# Mutations in a minibinder against a DUF2911 domain-containing protein

The target was a DUF2911 domain-containing protein from Bacteroidota.

Target sequence: MKKLLVLFLAMFATAAFAQERKAPQSPTITSESANITVKYGQPSKRGRVIFGGLEQYGKVWRTGANAATEITFKKDVNFGGKPVKAGTYTLFSIPEEKEWTVILNSELKQFGAFGYEKIKDKNVAEVKVPVKKLSTPEEKLIIKSNDDKELIISWDDVLVSVPLKW

Starting binder: SKEIYRALTEFLIELFKDPNITKEEAMKRFREKMKELGVKPDGKGKGSKKEYQELEKMARESYVDLVEKN

Predicted complex (target, then binder):
């Protein structure tokens, strides 16, 4: 029994080591509530400095990994003070140290944020929200509704929230 | 043109599904794809020389953003 256990542990350690050397692929997450669906690539922090490092301040970000994040509202909504029609939008963010700009854009299937300057005139909302600092850093990006009363975006030591009214 | 830009960005999306792709290999394949679409480094094909350089920059930056930062 001890030799078989050592063999299993050796195989597990080898597989973990091999997997760690591979460039990671962030999984696609679908976060769903009564009136909101968010589809996004969920990156992990992996010991990196995120905001002000990996994601530069003042630079538009696709709010996730891989394809740009898309959010669907099943009903018309007031998104942080802006009226937004039911439908699907690309969700961009501009991180700043004390405040983010959270952006909804009607152009879908975006290749990161590289085309943003060409589609900026299709923004339907640009909402500034304050940064809250988290005492325990979050390893993975989380985008979710909180009972459809707010949209929460959090990663590392940062949380921002966009108030929603229906 | 918009059609060429979309063809190139769709190509990069598919290419970056390979988690082991290197920057050097990605740039090589991207240049091959540009040649296939008639986009030439001297600007005598489709697009200008400046636009060719901007597409290379985009591909290089997108590798960093979509592969290295992943």
């Amino acid at each position: 029994m001890k030799k078989l256990l050592v063999l299993f542990l050796a195989m597990f350690a080898t597989a973990a080591f091999a997997q760690e050397r591979k460039a990671p692929q962030s999984p696609t997450i679908t976060s769903e509530s009564a009136n909101i669906t968010v589809k996004y690539g969920q990156p992990s922090k992996r010991g990196r400095v995120i905001f002000g490092g990996l994601e530069q301040y003042g630079k538009v970000w696709r709010t996730g990994a891989n394809a740009a994040t898309e959010i669907t509202f099943k009903k018309d909504v007031n998104f942080g003070g802006k009226p937004v029609k039911a439908g699907t939008y690309t969700l961009f963010s501009i991180p700043e140290e004390k405040e983010w700009t959270v952006i909804l854009n009607s152009e879908l299937k975006q290749f990161g944020a590289f085309g943003y300057e060409k589609i900026k005139d299709k923004n339907v909302a640009e909402v500034k929200v304050p940064v809250k600092k988290l005492s325990t850093p979050e390893e993975k990006l989380i985008i979710k509704s909180n009972d459809d009363k707010e949209l929460i975006i959090s990663w590392d030591d940062v949380l921002v929230s966009v108030p929603l009214k229906w | 043109s918009k059609e060429i830009y979309r063809a190139l960005t769709e190509f990069l999306i598919e290419l970056f599904k390979d988690p082991n792709i290197t920057k050097e290999e990605a740039m090589k394949r991207f240049r091959e794809k540009m040649k296939e679409l008639g986009v030439k480094p001297d600007g005598k094909g489709k697009g200008s020389k400046k636009e060719y350089q901007e597409l290379e920059k985009m591909a290089r930056e997108s590798y960093v953003d979509l592969v290295e930062k992943n």

All structures and binding effects described here were predicted by computation, and none was measured at the bench.

## The end of helix 3 and the middle of helix 1

After K69F, near the end of the binder's helix 3, predicted affinity was higher than that of the starting design. The lysine had lain against target L54 and hydrogen-bonded to its backbone. Phenylalanine gave up that bond, kept a main-chain bond to target R48, and settled among target P43, L54, E55, A65 and W155. This partly nonpolar patch probably suited a ring better than a charge, although contacts along the binder's helix 1 also changed. The mutant became the parent, the design on which the next mutation was made.

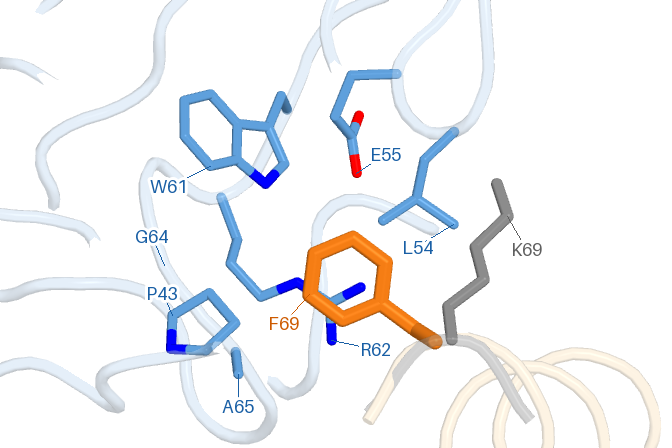
K69F beside target P43, L54, E55 and A65, with the old side chain in gray, the new one in orange and target residues in blue. Only one of the repeated predictions is pictured each time, with dashes for its possible hydrogen bonds; the text follows the consensus of the predictions, so the two can differ.

With T9N in place on helix 1, the binder was predicted to bind better than its parent. Threonine had hydrogen-bonded to the backbone of target K109. Asparagine bonded instead to the backbone of target F111 and rested against Q110 next to it, so its longer polar side chain may have matched this loop more closely. T9N was carried forward.

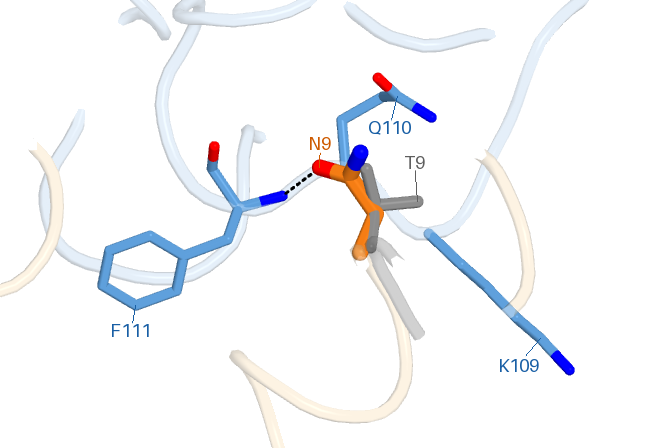
T9N beside target K109, Q110 and F111.

## Around target N66 and F111

In the case of L66D, on helix 3, predicted affinity fell sharply. Leucine had only grazed target Q25 and N66. Aspartate made similarly faint contacts with target P24, S26, R46, A65 and N66, while the binder shifted and lost the salt bridge from its K2 to target D121. A likely cost was partly burying a carboxylate without a firm partner. Leucine stayed.

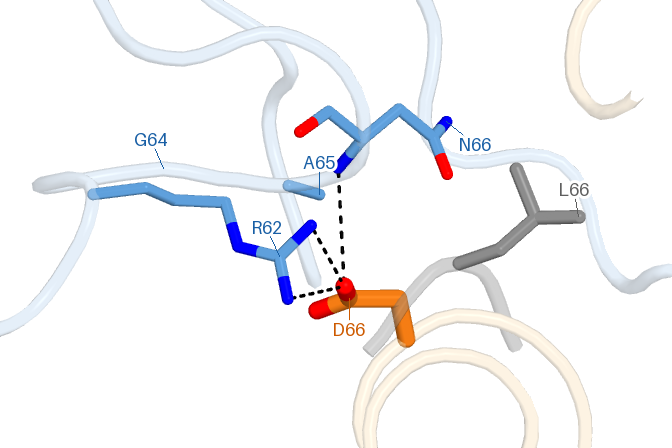
L66D near target R62, G64, A65 and N66, with the parent laid onto the mutant's pose.

L12K, on helix 1, seemed to diminish the computed affinity severely. Leucine had packed against target F111, and with lysine the binder could no longer be placed reliably. There were thus no new contacts to interpret, but a charged side chain was presumably a poor substitute beside that aromatic ring. The mutation was dropped.

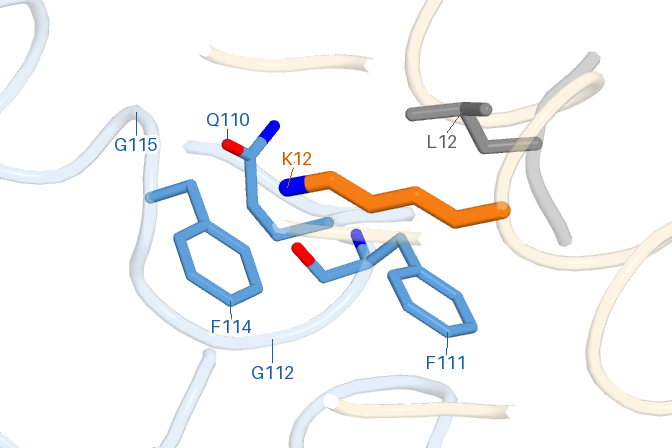
L12K laid onto the parent's pose, near target Q110, F111 and F114.

For the N9I mutant, binding was expected to be far weaker than the parent's. Asparagine had touched target Q110 and bonded to the backbone of F111, whereas isoleucine gave no trustworthy binding mode. Both threonine and asparagine had offered this target loop a hydrogen bond, which suggested that the position needed a polar group. N9 was retained.

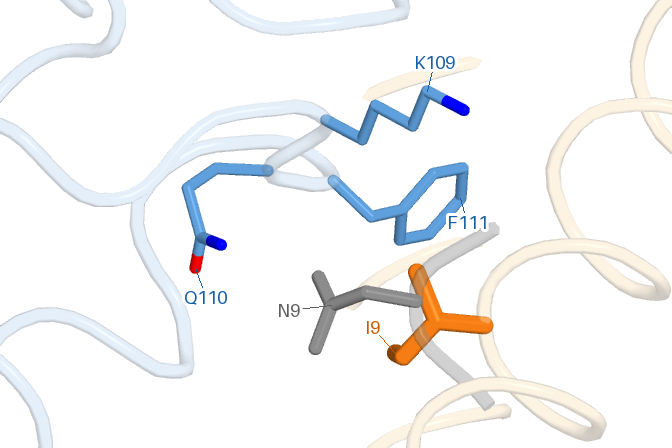
N9I beside target K109, Q110 and F111.

## The helix 3 rim and the helix 1 face

Once E68F was made near the end of helix 3, predicted recognition of the target improved. Glutamate had made a main-chain hydrogen bond to target R48, while phenylalanine merely brushed target A23. Elsewhere, binder R6 met target E107 and binder M58 replaced S62 against target F114, while binder F69 lost touch with target W155. The contacts offered no clear explanation for the gain. This mutant became the parent.

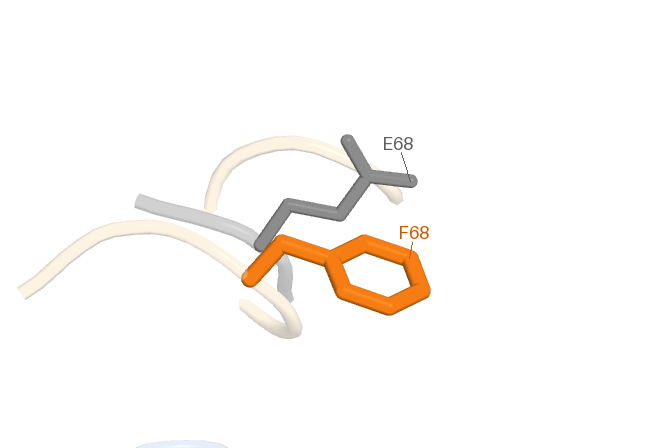
E68F, with no target residue close enough to be drawn.

After I13Q, on helix 1, the modelled affinity was much lower. Isoleucine had nestled among target A67, K109, Q110 and F111. Glutamine kept all but Q110 and added a hydrogen bond to the backbone of target K109. That bond apparently could not pay for putting an amide where a branched hydrocarbon had fitted, and isoleucine stayed.

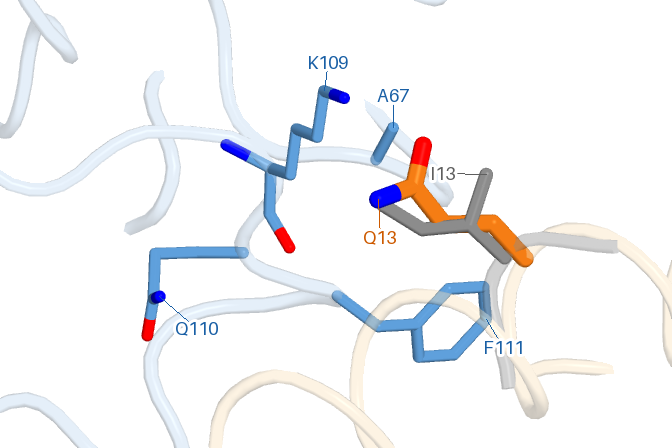
I13Q among target A67, K109, Q110 and F111.

## Near the binder's two ends

With V67Q in helix 3, the binder was predicted to hold the target about as well as before. Valine's link to target A23 had been a hydrogen bond between backbones. Glutamine only skimmed target R21 and A23, and binder F69 regained target W155. Neither side chain appeared to contribute much, and the parent was kept.

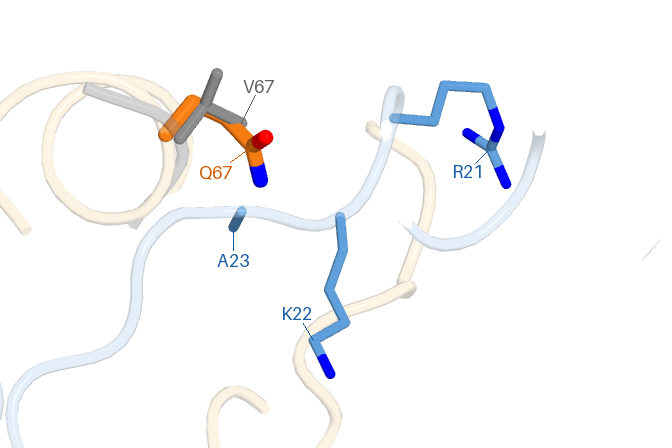
V67Q near target R21, K22 and A23.

With K2P, at the start of helix 1, computed affinity more or less stayed put. Lysine had sat near the like charge of target K122, and proline made no lasting contact. Any repulsion relieved was probably small or offset by other changes. The mutation was not carried forward.

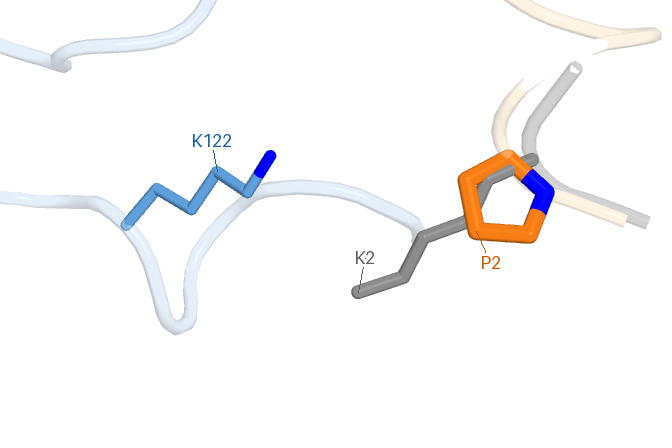
K2P near target K122.

F69V seemed to diminish the predicted affinity. In this parent, the phenylalanine on helix 3 leaned on target L54. Valine touched target A65 instead and made a main-chain bond to target R48, while the salt bridge from binder E54 to target K118 disappeared. Valine may have been too short to reach the leucine, and its branching is also unfavorable in a helix. F69 remained.

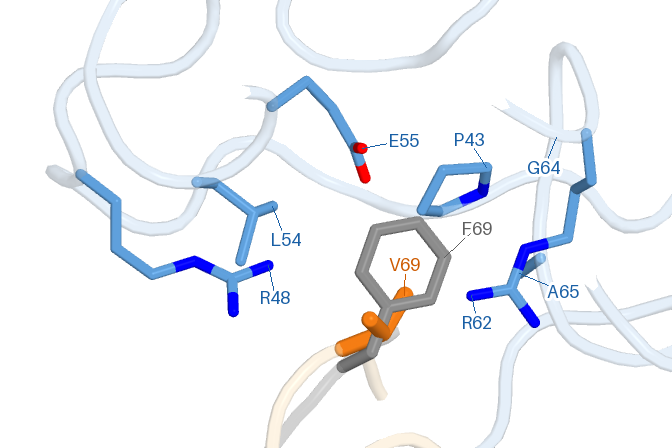
F69V beside target P43, R48, L54 and A65.

## The middle of helix 3 and the loop after helix 1

For S62Y, on helix 3, the expectation was far weaker binding than the parent's. Serine had sat directly against target F111, and no dependable complex emerged with tyrosine. The simplest reading was that a bulky ring had no room at such a close approach. Serine was kept.

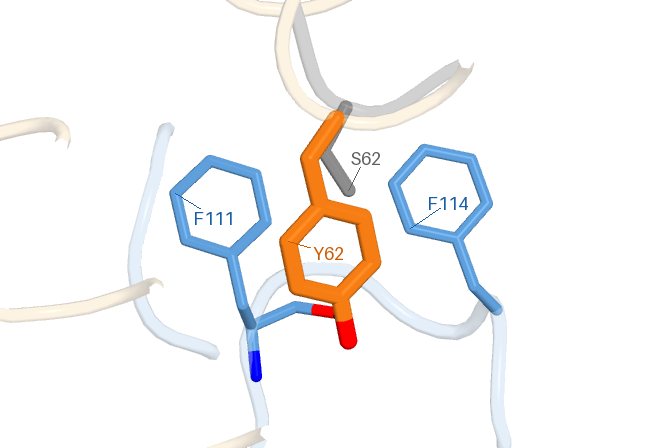
S62Y beside target F111 and F114.

When N20W was introduced into the loop after helix 1, modelled recognition deteriorated. Asparagine had scarcely reached target K22. Tryptophan packed against target R21, but binder R6 came away from target E107 and binder M58 from target F114. The new contact at the edge may have been bought at the expense of the fit elsewhere, and the mutation was discarded.

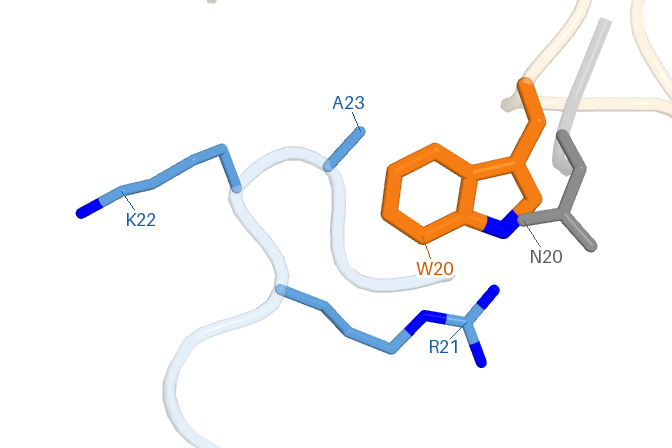
N20W near target R21, K22 and A23.

## Facing target L54, K122 and R46

After F69N, predicted affinity was about the same. Asparagine preserved the phenylalanine's contact with target L54 and made a main-chain bond to target R48. Binder E10 gained a salt bridge to target K109, while binder R6 and M58 lost their packing. A ring therefore looked dispensable. Taken with the lysine and valine results, this suggested a preference for an uncharged side chain able to reach target L54. The parent kept F69.

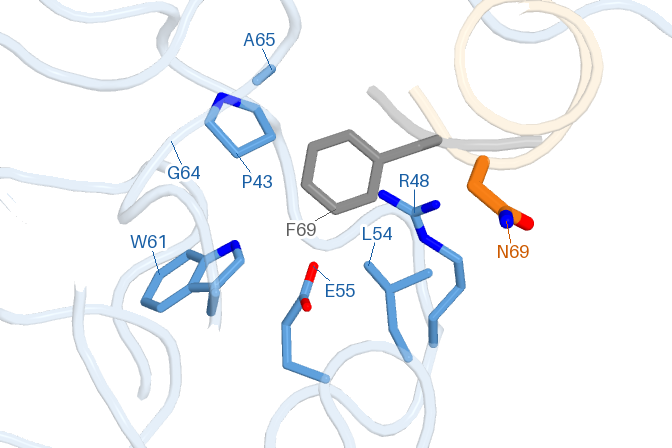
F69N beside target P43, R48, L54 and A65.

With K2E in place on helix 1, the binder was expected to bind less well. The mutation turned a like-charge pairing with target K122 into a salt bridge, and binder E10 bridged to target K109, though binder R6 lost its packing on target E107. These contacts did not readily explain the decline. As with proline here, removing the apparent repulsion brought no benefit, and lysine stayed.

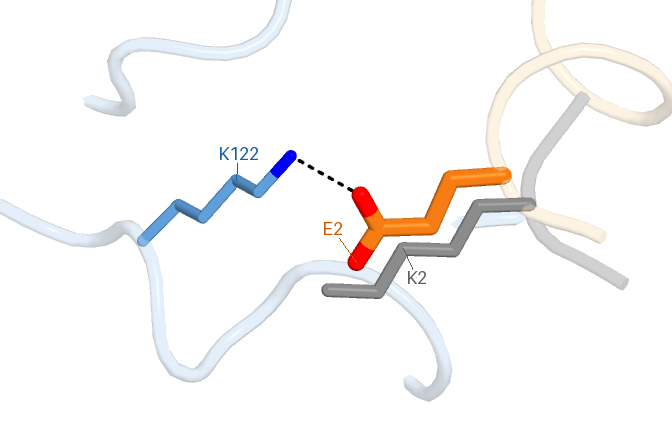
K2E near target K122.

In the case of N70Q, at the binder's C-terminus, predicted affinity decreased. Asparagine had lightly touched target A23, P24, S26, P43, R46 and R48. Glutamine made main-chain hydrogen bonds to both arginines, while binder R6 again lost its packing on target E107. The longer side chain may have seated the tail differently, but the cause was unclear. N70 was retained.

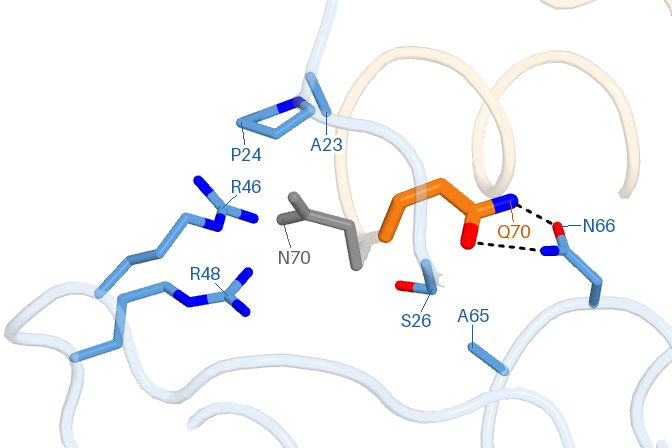
N70Q among target A23, P24, S26, R46 and R48.

## Between target A23 and N66

L66F, on helix 3, seemed to enhance the computed affinity. Leucine had made only glancing contact with target A23, Q25 and N66, whereas phenylalanine packed against A23 and N66. Given the aspartate result, the site probably favored a nonpolar side chain large enough to fill the gap. The mutation was kept.

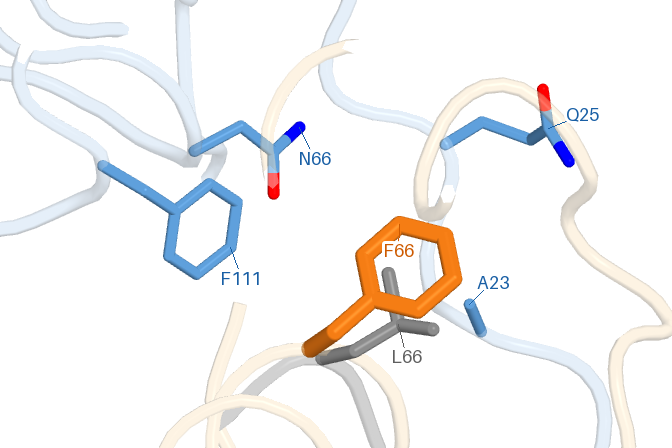
L66F beside target A23, Q25, N66 and F111.

## The interface as a whole

The best design combined T9N, L66F, E68F and F69 from the K69F mutation. It was predicted to bind far better than the starting design, and its interface was modelled with confidence.

Final binder: SKEIYRALNEFLIELFKDPNITKEEAMKRFREKMKELGVKPDGKGKGSKKEYQELEKMARESYVDFVFFN

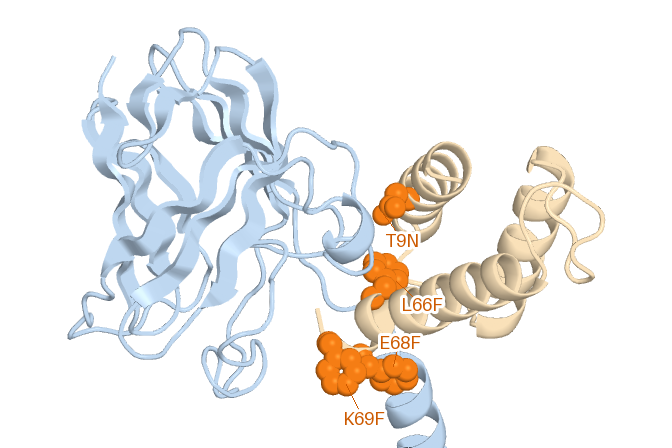
The final complex, with the target in pale blue, the binder in pale orange and the side chains changed from the start as orange spheres.

The predictions favored a binder built around the target's aromatic residues F111 and F114. Binder L12, I13, F16 and S62 surrounded F111, while binder M58, E61 and D65 lay against F114, with D65 also forming a salt bridge to target R62. Among the binder positions tested there, the preference was for hydrophobic side chains at 12 and 13, a small one at 62, and asparagine at 9 to hydrogen-bond with the target's backbone.

At the end of helix 3, the predictions favored phenylalanine at 66, against target A23 and N66, and at 68, which rested on target R21 in the final complex. Position 69 did about equally well with phenylalanine or asparagine against target L54.

They argued most strongly against lysine at 12, aspartate at 66, a polar residue at 13, a nonpolar one at 9 and bulk at 62. Valine at 69 carried a smaller predicted cost, as did glutamate at 2, tryptophan at 20 and glutamine at 70, even though each made a new contact with the target.